Sequence Edits in a Minibinder Directed at a Peptococcus Cupin Protein

The target was a cupin domain-containing protein from Peptococcus.

Target sequence: MIIQDKDMHREMRSQCFGGDGEVEFKFLVPPEKLKGEAKMFNLLTFAPGSSLGLHEHTDNFELYYILEGTATVDDNGTTVDVGPGDMIYTADGAKHSITAKSPMKMIATVIYENKAK

Starting binder sequence: SQRERLERDERFYYYMILQLEYEIDRAEEKLQKAKAAGGGEESKKEQKRLRKHIKEVKKERREAREKREAVRRRLRQ

Modelled complex:
Amino acid sequence: MIIQDKDMHREMRSQCFGGDGEVEFKFLVPPEKLKGEAKMFNLLTFAPGSSLGLHEHTDNFELYYILEGTATVDDNGTTVDVGPGDMIYTADGAKHSITAKSPMKMIATVIYENKAK
Amino acid sequence: SQRERLERDERFYYYMILQLEYEIDRAEEKLQKAKAAGGGEESKKEQKRLRKHIKEVKKERREAREKREAVRRRLRQ
Repeated sequence: MIIQDKDMHREMRSQCFGGDGEVEFKFLVPPEKLKGEAKMFNLLTFAPGSSLGLHEHTDNFELYYILEGTATVDDNGTTVDVGPGDMIYTADGAKHSITAKSPMKMIATVIYENKAK
Repeated sequence: SQRERLERDERFYYYMILQLEYEIDRAEEKLQKAKAAGGGEESKKEQKRLRKHIKEVKKERREAREKREAVRRRLRQ
């Protein structure tokens, strides 16, 4: 199956997790195709200063992979600047936020925590 | 067309709601298991995190239901 760009669901989300500005969420894979294994596999687009506010991951883990631009990440109390090619991994009740310093795009995926079988 | 996009958006939210229901059900099951395991400090922390998580996902489900209904209203016009 191939999913073309024009057929993907997009929405702007304001003040995500109490953050600033708006972030575009483009859903690369529709929910019914994630088969209960992952919550999302998305492209997120930020204007400078837009953010995902501080939030915690329970029963899942989240991966951010930076494609374009730069951002500041609060990773469980540690503040780090990130850019293209950097990966942020958050799990096990840890909290994180991310604020764009420039126009920024990243892949974000949330995967449900399962035991190996 | 605009109607085809509205139909895709309605279906998108339908399945998003099912996914959120699945997430609530799995978190509630984990909460019951944590309660059954006993009342240690770690168990109490896990129960608190799970209760908070369930509340957050229920909010997401409510928002998705509202978005779906808005799309369904446009399709009826």

All structures and binding outcomes described here were predicted by computation, and none was measured in an experiment.

1. The first trial changed glutamate 46 to tyrosine in the binder's second helix, where the glutamate had no stable contact with the target. The calculation favored the edit, and the variant replaced the starting design as the baseline, the best design so far and the parent of subsequent trials. Tyr46 only grazed target Asp59, but binder Arg49 gained a salt bridge to target Glu56 and packing against Thr58. Binder Asp9 also settled against target His9, while binder Tyr22 left target Tyr112. The benefit may therefore have been largely indirect.

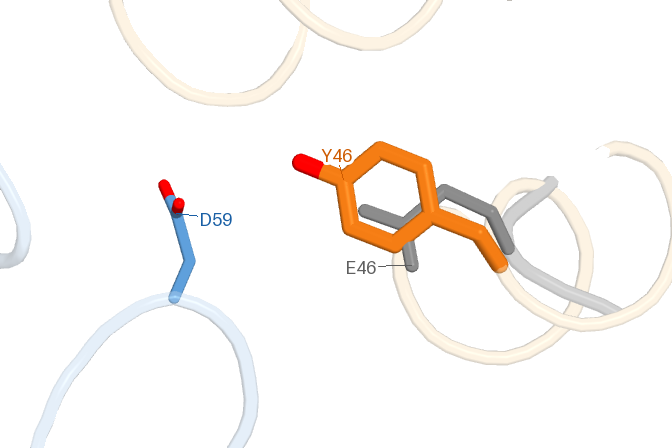
Glutamate 46 to tyrosine is shown with the old side chain in gray, the new one in orange and target Asp59 in blue. In every panel, a dashed line is a polar contact in that particular model; a bond that most other predictions lack is treated as absent in the text.

2. Methionine 16 to leucine and tyrosine 22 to isoleucine, in the first helix, were combined with lysine 67 to leucine in the second. Met16 had rested on target Phe27, Tyr22 had brushed target Gly36, and Lys67 had paired with target Glu11 near the like-charged Arg13. The variant ranked about level with the baseline and was not kept. Leu16 lay against target Pro31, and the other new residues made no lasting contact. Binder Gln19 and Lys52 lost polar interactions while Arg49 gained some, so gains and losses may have cancelled.

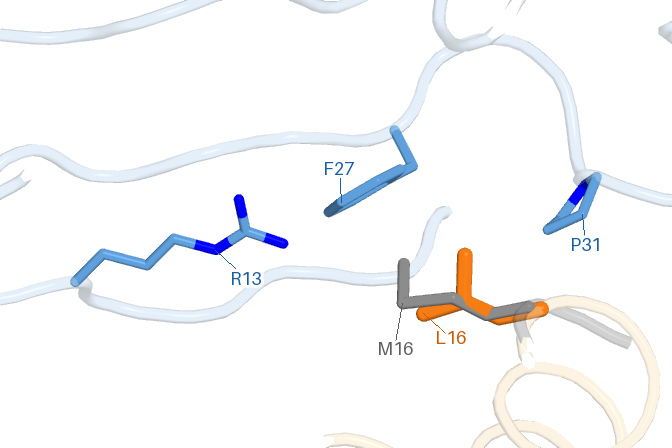
Methionine 16 to leucine is shown with target Arg13, Phe27 and Pro31.

3. The edit of aspartate 25 to alanine replaced a first-helix residue that had no persistent partner on the target. The ranking was essentially unchanged, and the baseline stood. Alanine made no steady contact either, suggesting that this side chain contributed little to the interface.

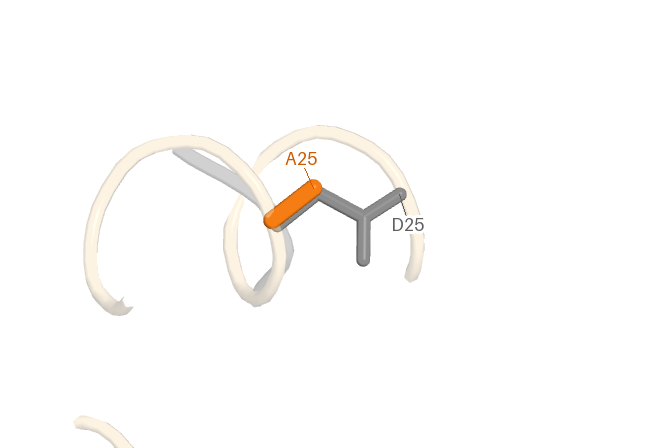
Aspartate 25 to alanine is shown, with no target residue near enough to draw.

4. This trial joined leucine 20 to methionine and lysine 30 to glutamine, in the first helix, with glutamate 60 to glutamine in the second. Leu20 had lightly touched target Lys39, with which binder Glu60 formed a salt bridge. Lys30 had packed and paired with target Asp59 and hydrogen-bonded to the backbone of target Glu113. The variant ranked lower. Met20 had no stable contact, and the glutamines made only glancing ones. Neutral amides cannot form salt bridges, which probably explained the decline, although the edits were not separated.

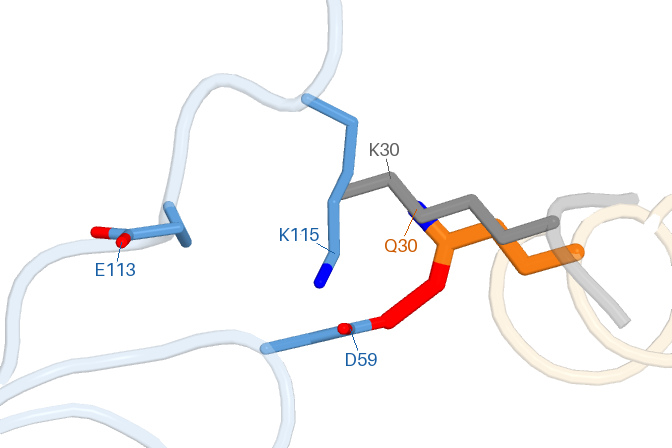
Lysine 30 to glutamine is shown with target Asp59, Glu113 and Lys115.

5. Tyrosine 13 to lysine, tyrosine 15 to arginine and methionine 16 to valine were introduced in the first helix. Tyr13 had lain against target His9 and hydrogen-bonded to Glu11, while Tyr15 and Met16 had rested on target Glu32 and Phe27, respectively. The calculation strongly disfavored the combination. It yielded no reliable bound arrangement, so new contacts could not be assigned. Exchanging aromatic rings for flexible cations while shortening the methionine plausibly removed much of the local packing surface.

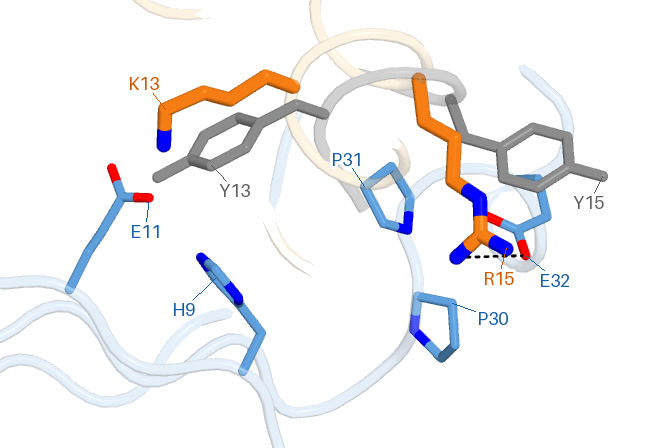
Tyrosine 15 to arginine and tyrosine 13 to lysine are shown with target His9, Glu11, Pro30, Pro31 and Glu32.

6. Glutamine 19 to tryptophan, in the first helix, accompanied arginine 49 to glutamine and leucine 50 to histidine in the second. Gln19 had hydrogen-bonded to the target backbone at Ala38 and Lys39 and packed against the latter. Arg49 had engaged target Glu56, Thr58 and Gly93, and Leu50 had skimmed target Thr58 and Asp59. This variant ranked far lower and could not be placed on the target with confidence. A bulky indole cannot reproduce an amide's hydrogen bonding, but losing the arginine's charge may also have mattered.

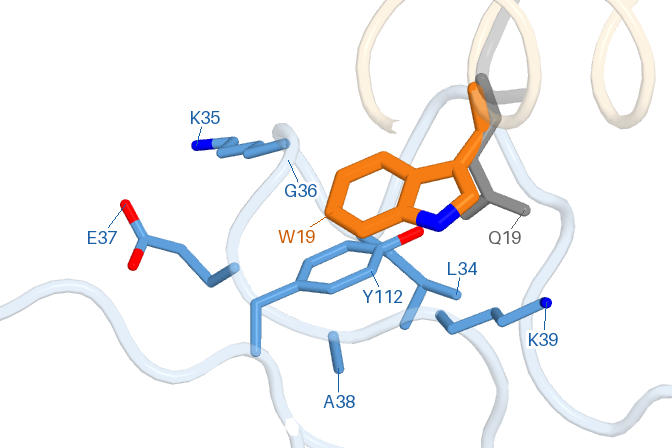
Glutamine 19 to tryptophan is overlaid on the baseline pose, with target Leu34 through Lys39 and Tyr112.

7. Glutamate 23 to glutamine was tested alone. This first-helix glutamate had packed against target Lys39 and Tyr112, forming a salt bridge with the former and a hydrogen bond with the latter. The edit was disfavored. Gln23 retained only the packing against Tyr112, and binder Arg49 also lost its salt bridge to target Glu56. Because glutamine is nearly the same size as glutamate, the result pointed to the negative charge as the useful property here.

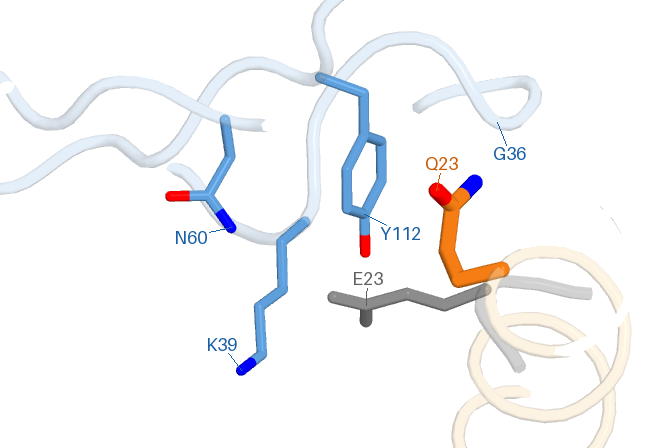
Glutamate 23 to glutamine is shown with target Gly36, Lys39, Asn60 and Tyr112.

8. The next edits were glutamine 19 to methionine, arginine 49 to methionine and histidine 53 to phenylalanine. Gln19 had bonded to the target backbone, Arg49 had paired with target Glu56, and His53, in the second helix, had just reached target Thr58 and Asn60. The design ranked far below the baseline, and no dependable complex emerged. Nonpolar replacements would probably leave the target's polar groups without partners, a cost that added hydrophobic surface need not repay.

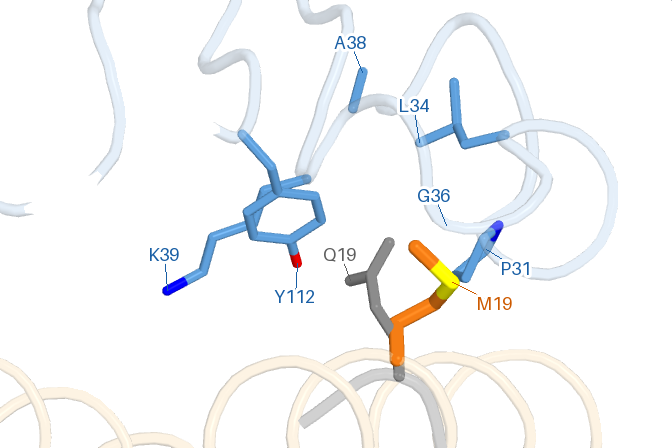
Glutamine 19 to methionine is overlaid on the baseline pose, with target residues including Ala38, Lys39 and Tyr112.

9. Leucine 20 to alanine, glutamate 23 to lysine and glutamate 60 to asparagine all altered the surroundings of target Lys39. The leucine had grazed that residue, and both glutamates had formed salt bridges with it. The set was heavily disfavored, leaving the binder's placement uncertain. The likely cause was electrostatic, since the target lysine lost its acidic partners and would have faced a new positive charge.

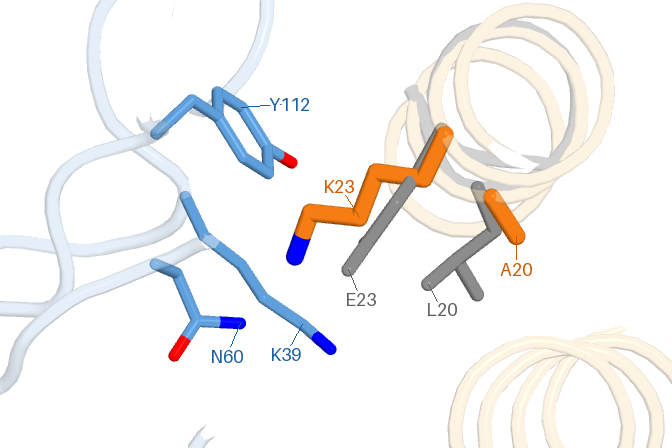
Glutamate 23 to lysine and leucine 20 to alanine are overlaid on the baseline pose, with target Lys39, Asn60 and Tyr112.

10. In the second helix, arginine 49 to glutamine was combined with lysine 52 to phenylalanine and valine 57 to tyrosine. Both basic residues had formed salt bridges with target Glu56, and Val57 had made marginal contact with target Lys39. The calculation ranked the variant much lower. Gln49 still packed against target Glu56 and Thr58 and hydrogen-bonded to Thr58, whereas the new rings scarcely met the target. Loss of charge pairing at Glu56 was a plausible cause, though the added bulk could have contributed.

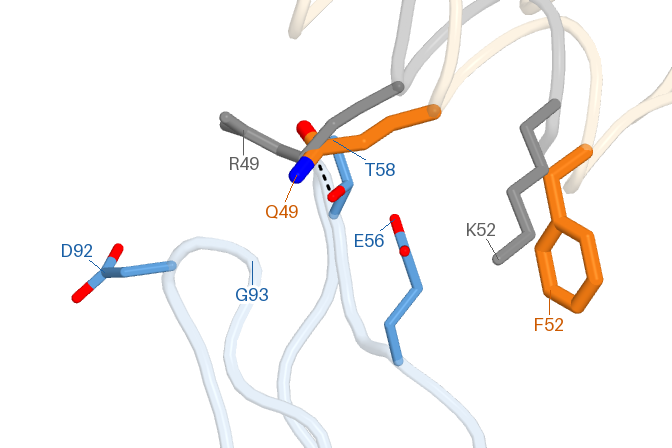
Arginine 49 to glutamine and lysine 52 to phenylalanine are shown with target Glu56, Thr58, Asp92 and Gly93.

11. Leucine 20 to isoleucine moved the branch point of a side chain that had only brushed target Lys39. The calculation showed no clear preference, so leucine was retained. Ile20 made no stable contact, implying that the original light touch counted for little.

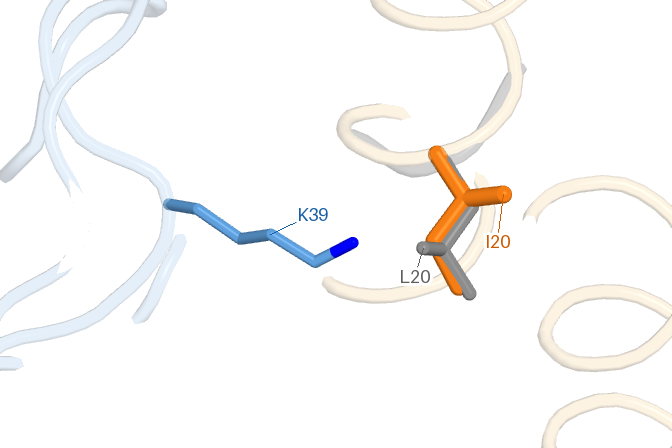
Leucine 20 to isoleucine is shown with target Lys39.

12. Tyrosine 15 to phenylalanine was tried with glutamate 23 to histidine and glutamate 60 to glutamine. Tyr15 had lain against target Glu32, and the glutamates had shared target Lys39. The variant ranked far lower, with no trustworthy model of the complex. Phenylalanine preserved the ring at position 15, so removal of the acids around Lys39 seemed the likelier cause, in keeping with trials 7 and 9.

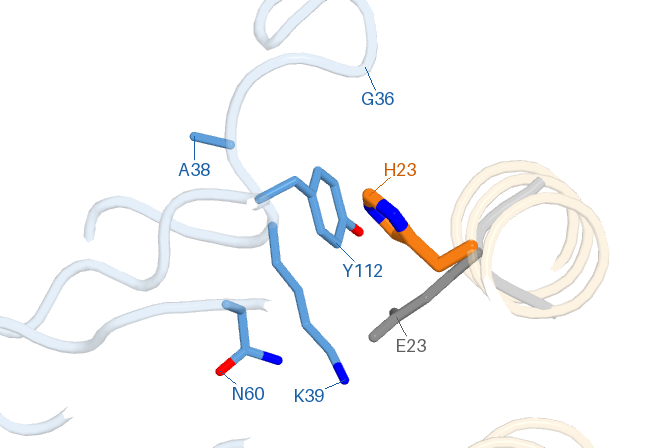
Glutamate 23 to histidine is overlaid on the baseline pose, with target residues including Lys39, Asn60 and Tyr112.

13. Tyrosine 15 to phenylalanine recurred, now with glutamine 19 to tyrosine and arginine 49 to lysine. On the target, the original residues had contacted Glu32, the Ala38 and Lys39 backbone, and the patch around Glu56, respectively. These edits were strongly disfavored, and the bound geometry was unresolved. The edits at positions 15 and 49 conserved a ring and a charge, so suspicion fell mainly on the loss of the Gln19 amide, although this trial could not establish it.

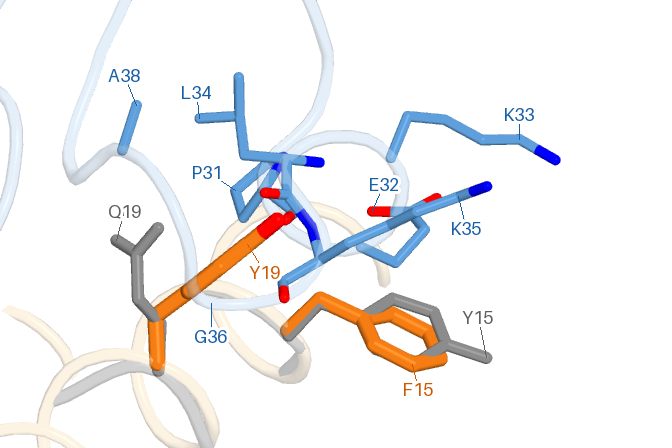
Glutamine 19 to tyrosine and tyrosine 15 to phenylalanine are overlaid on the baseline pose, with target Pro31 through Gly36 and Ala38.

14. Tyrosine 15 to phenylalanine was next combined with arginine 26 to lysine and lysine 30 to arginine, all in the first helix. Tyr15 had rested on target Glu32. Both basic residues had paired with target Asp59 and bonded to the Glu113 backbone, and Arg26 had also leaned on target Tyr112. The variant ranked higher and became the baseline, carrying these edits forward with Tyr46. Phe15 kept the packing against Glu32, and Lys26 traded the arginine's contacts for a hydrogen bond to target Asn114. Arg30 held Asp59 and bonded to the target backbone at Glu113 and Asn114, perhaps because a guanidinium group can serve several acceptors at once. Elsewhere, binder Arg8 and Arg49 gained salt bridges to target Asp7 and Asp92, respectively, while binder Lys52 lost its bridge to target Glu56. No single edit could be credited.

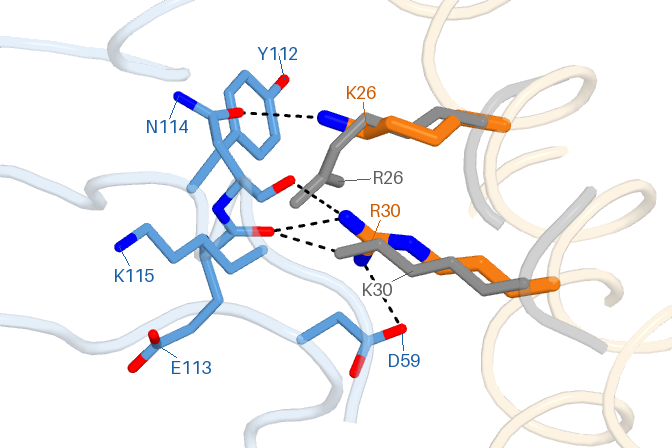
Lysine 30 to arginine and arginine 26 to lysine are shown with target Asp59 and Tyr112 through Lys115.

15. Glutamine 19 to valine, made alone, replaced the side chain that had hydrogen-bonded to the backbone of target Ala38 and Lys39. The design ranked far below the new baseline. Val19 instead lay against target Pro103, which suggested a shifted pose, and binder Arg30 lost its bond to the backbone of target Glu113. Valine is short and has no side-chain donor or acceptor, so the result supported a role for the glutamine's amide in positioning the helix.

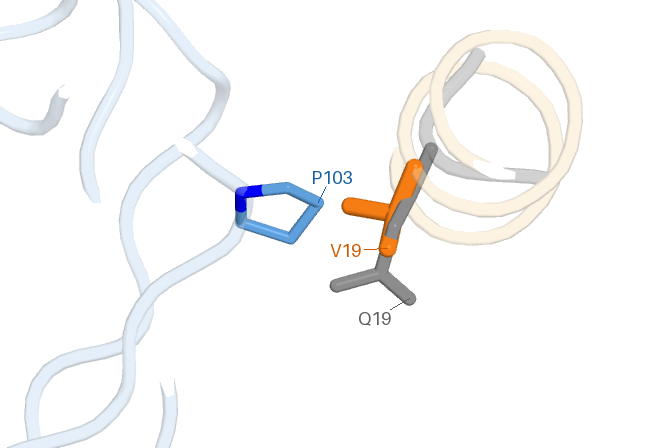
Glutamine 19 to valine is shown with target Pro103, the baseline binder being overlaid on the new pose.

16. Lysine 55 to alanine removed a second-helix charge that had no regular contact with the target. The edit was neither favored nor disfavored and was not adopted. Ala55 likewise found no partner, consistent with a position outside the working interface.

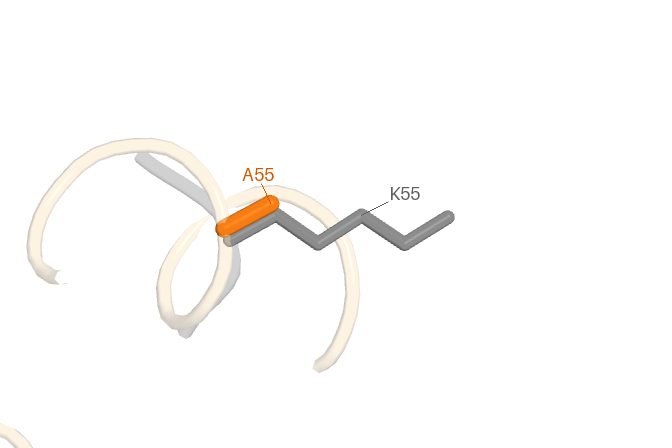
Lysine 55 to alanine is shown, with no target residue close enough to include.

17. Glutamine 19 to valine was then grouped with aspartate 25 to alanine and lysine 52 to arginine. Of the original residues, only Gln19 had steadily engaged the target in this baseline, at Ala38 and Lys39. The calculation ranked the variant much lower and gave it no credible placement. Since the valine had been very costly alone and the alanine neutral in trial 3, position 19 was probably responsible.

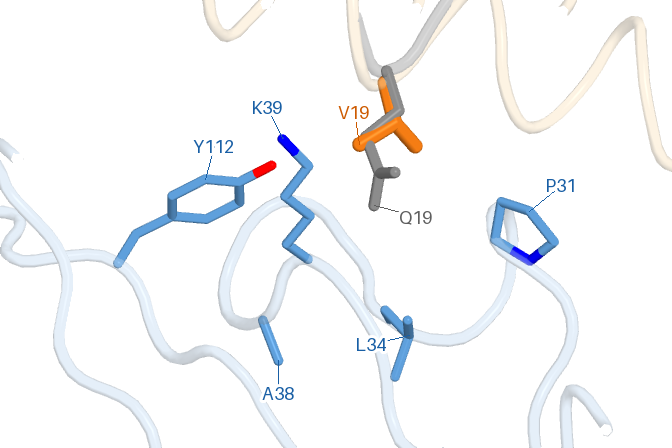
Glutamine 19 to valine is overlaid on the baseline pose, with target Pro31, Leu34, Ala38, Lys39 and Tyr112.

18. Aspartate 9 to glutamine, phenylalanine 15 to threonine and arginine 30 to phenylalanine were made along the first helix. Asp9 had hydrogen-bonded to target His9, Phe15 had rested on target Glu32, and Arg30 had engaged target Asp59, Glu113 and Asn114. The combination was disfavored. Gln9 merely grazed His9, whereas Thr15 kept the packing against Glu32 and added a hydrogen bond. Phe30 lay against target Asp59 and Lys115, and binder Arg8 lost its salt bridge to target Asp7. The new contacts apparently did not make up for the polar ones surrendered.

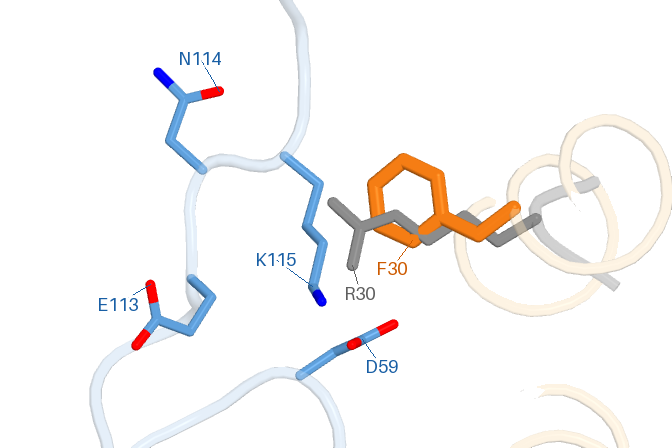
Arginine 30 to phenylalanine is shown with target Asp59, Glu113, Asn114 and Lys115.

19. Histidine 53 to leucine altered a second-helix residue that, in this baseline, packed against target Thr58. The ranking hardly moved, and histidine stayed. Leu53 made the same contact, suggesting that it did not depend on the imidazole ring.

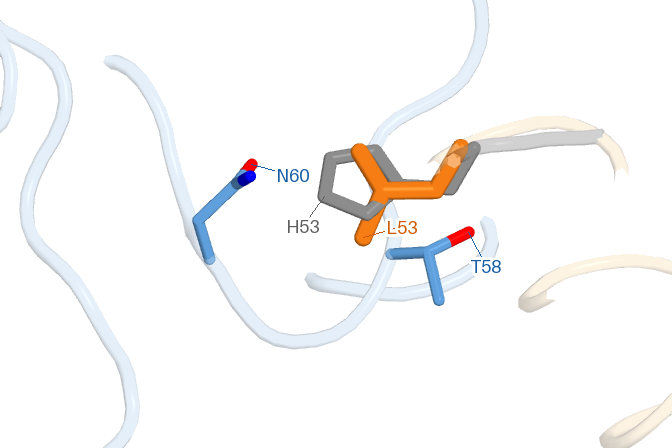
Histidine 53 to leucine is shown with target Thr58 and Asn60.

The best design overall came from trial 14. It ranked higher than the starting design and had a confidently predicted interface. It carried glutamate 46 to tyrosine, tyrosine 15 to phenylalanine, arginine 26 to lysine and lysine 30 to arginine.

Final binder sequence: SQRERLERDERFYYFMILQLEYEIDKAEERLQKAKAAGGGEESKKYQKRLRKHIKEVKKERREAREKREAVRRRLRQ

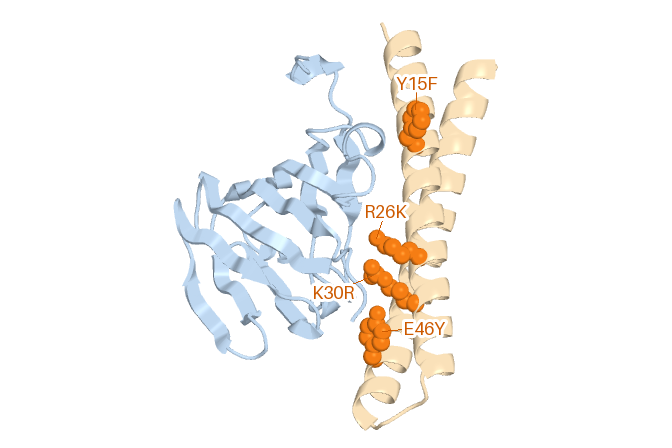
The final complex is shown with the target in pale blue, the binder in pale orange and the side chains that differ from the start as orange spheres.

Taken together, the predictions favored a binder that satisfied the polar groups around target Lys39. The clearest requirements, each supported by a lone edit, were glutamine at binder position 19, bonding to the target backbone, and glutamate at position 23, engaging target Lys39 and Tyr112. An acid at binder position 60 also appeared useful, though it was changed only alongside other residues.

Opposite the target's acidic Glu56, Asp59 and Asp92, the favored design placed arginines at binder positions 30 and 49, with Lys26 reaching target Asn114. The evidence for these came from combined edits. Tyrosine was preferred to glutamate at binder position 46, and in the final model it packed against and hydrogen-bonded to target Asp59. Binder Phe12, Tyr13, Phe15 and Met16 supplied aromatic and hydrophobic packing across target His9, Phe27, Pro31 and Glu32, although Phe12 was never varied.

Binder positions 20, 25, 53 and 55 tolerated the single edits tried, without gain. The predictions argued against nonpolar or aromatic residues at position 19, against neutralizing or reversing the charges facing target Lys39, and against combinations that removed the positive charge at binder position 30 or 49 or stripped the packing from positions 13, 15 and 16 together.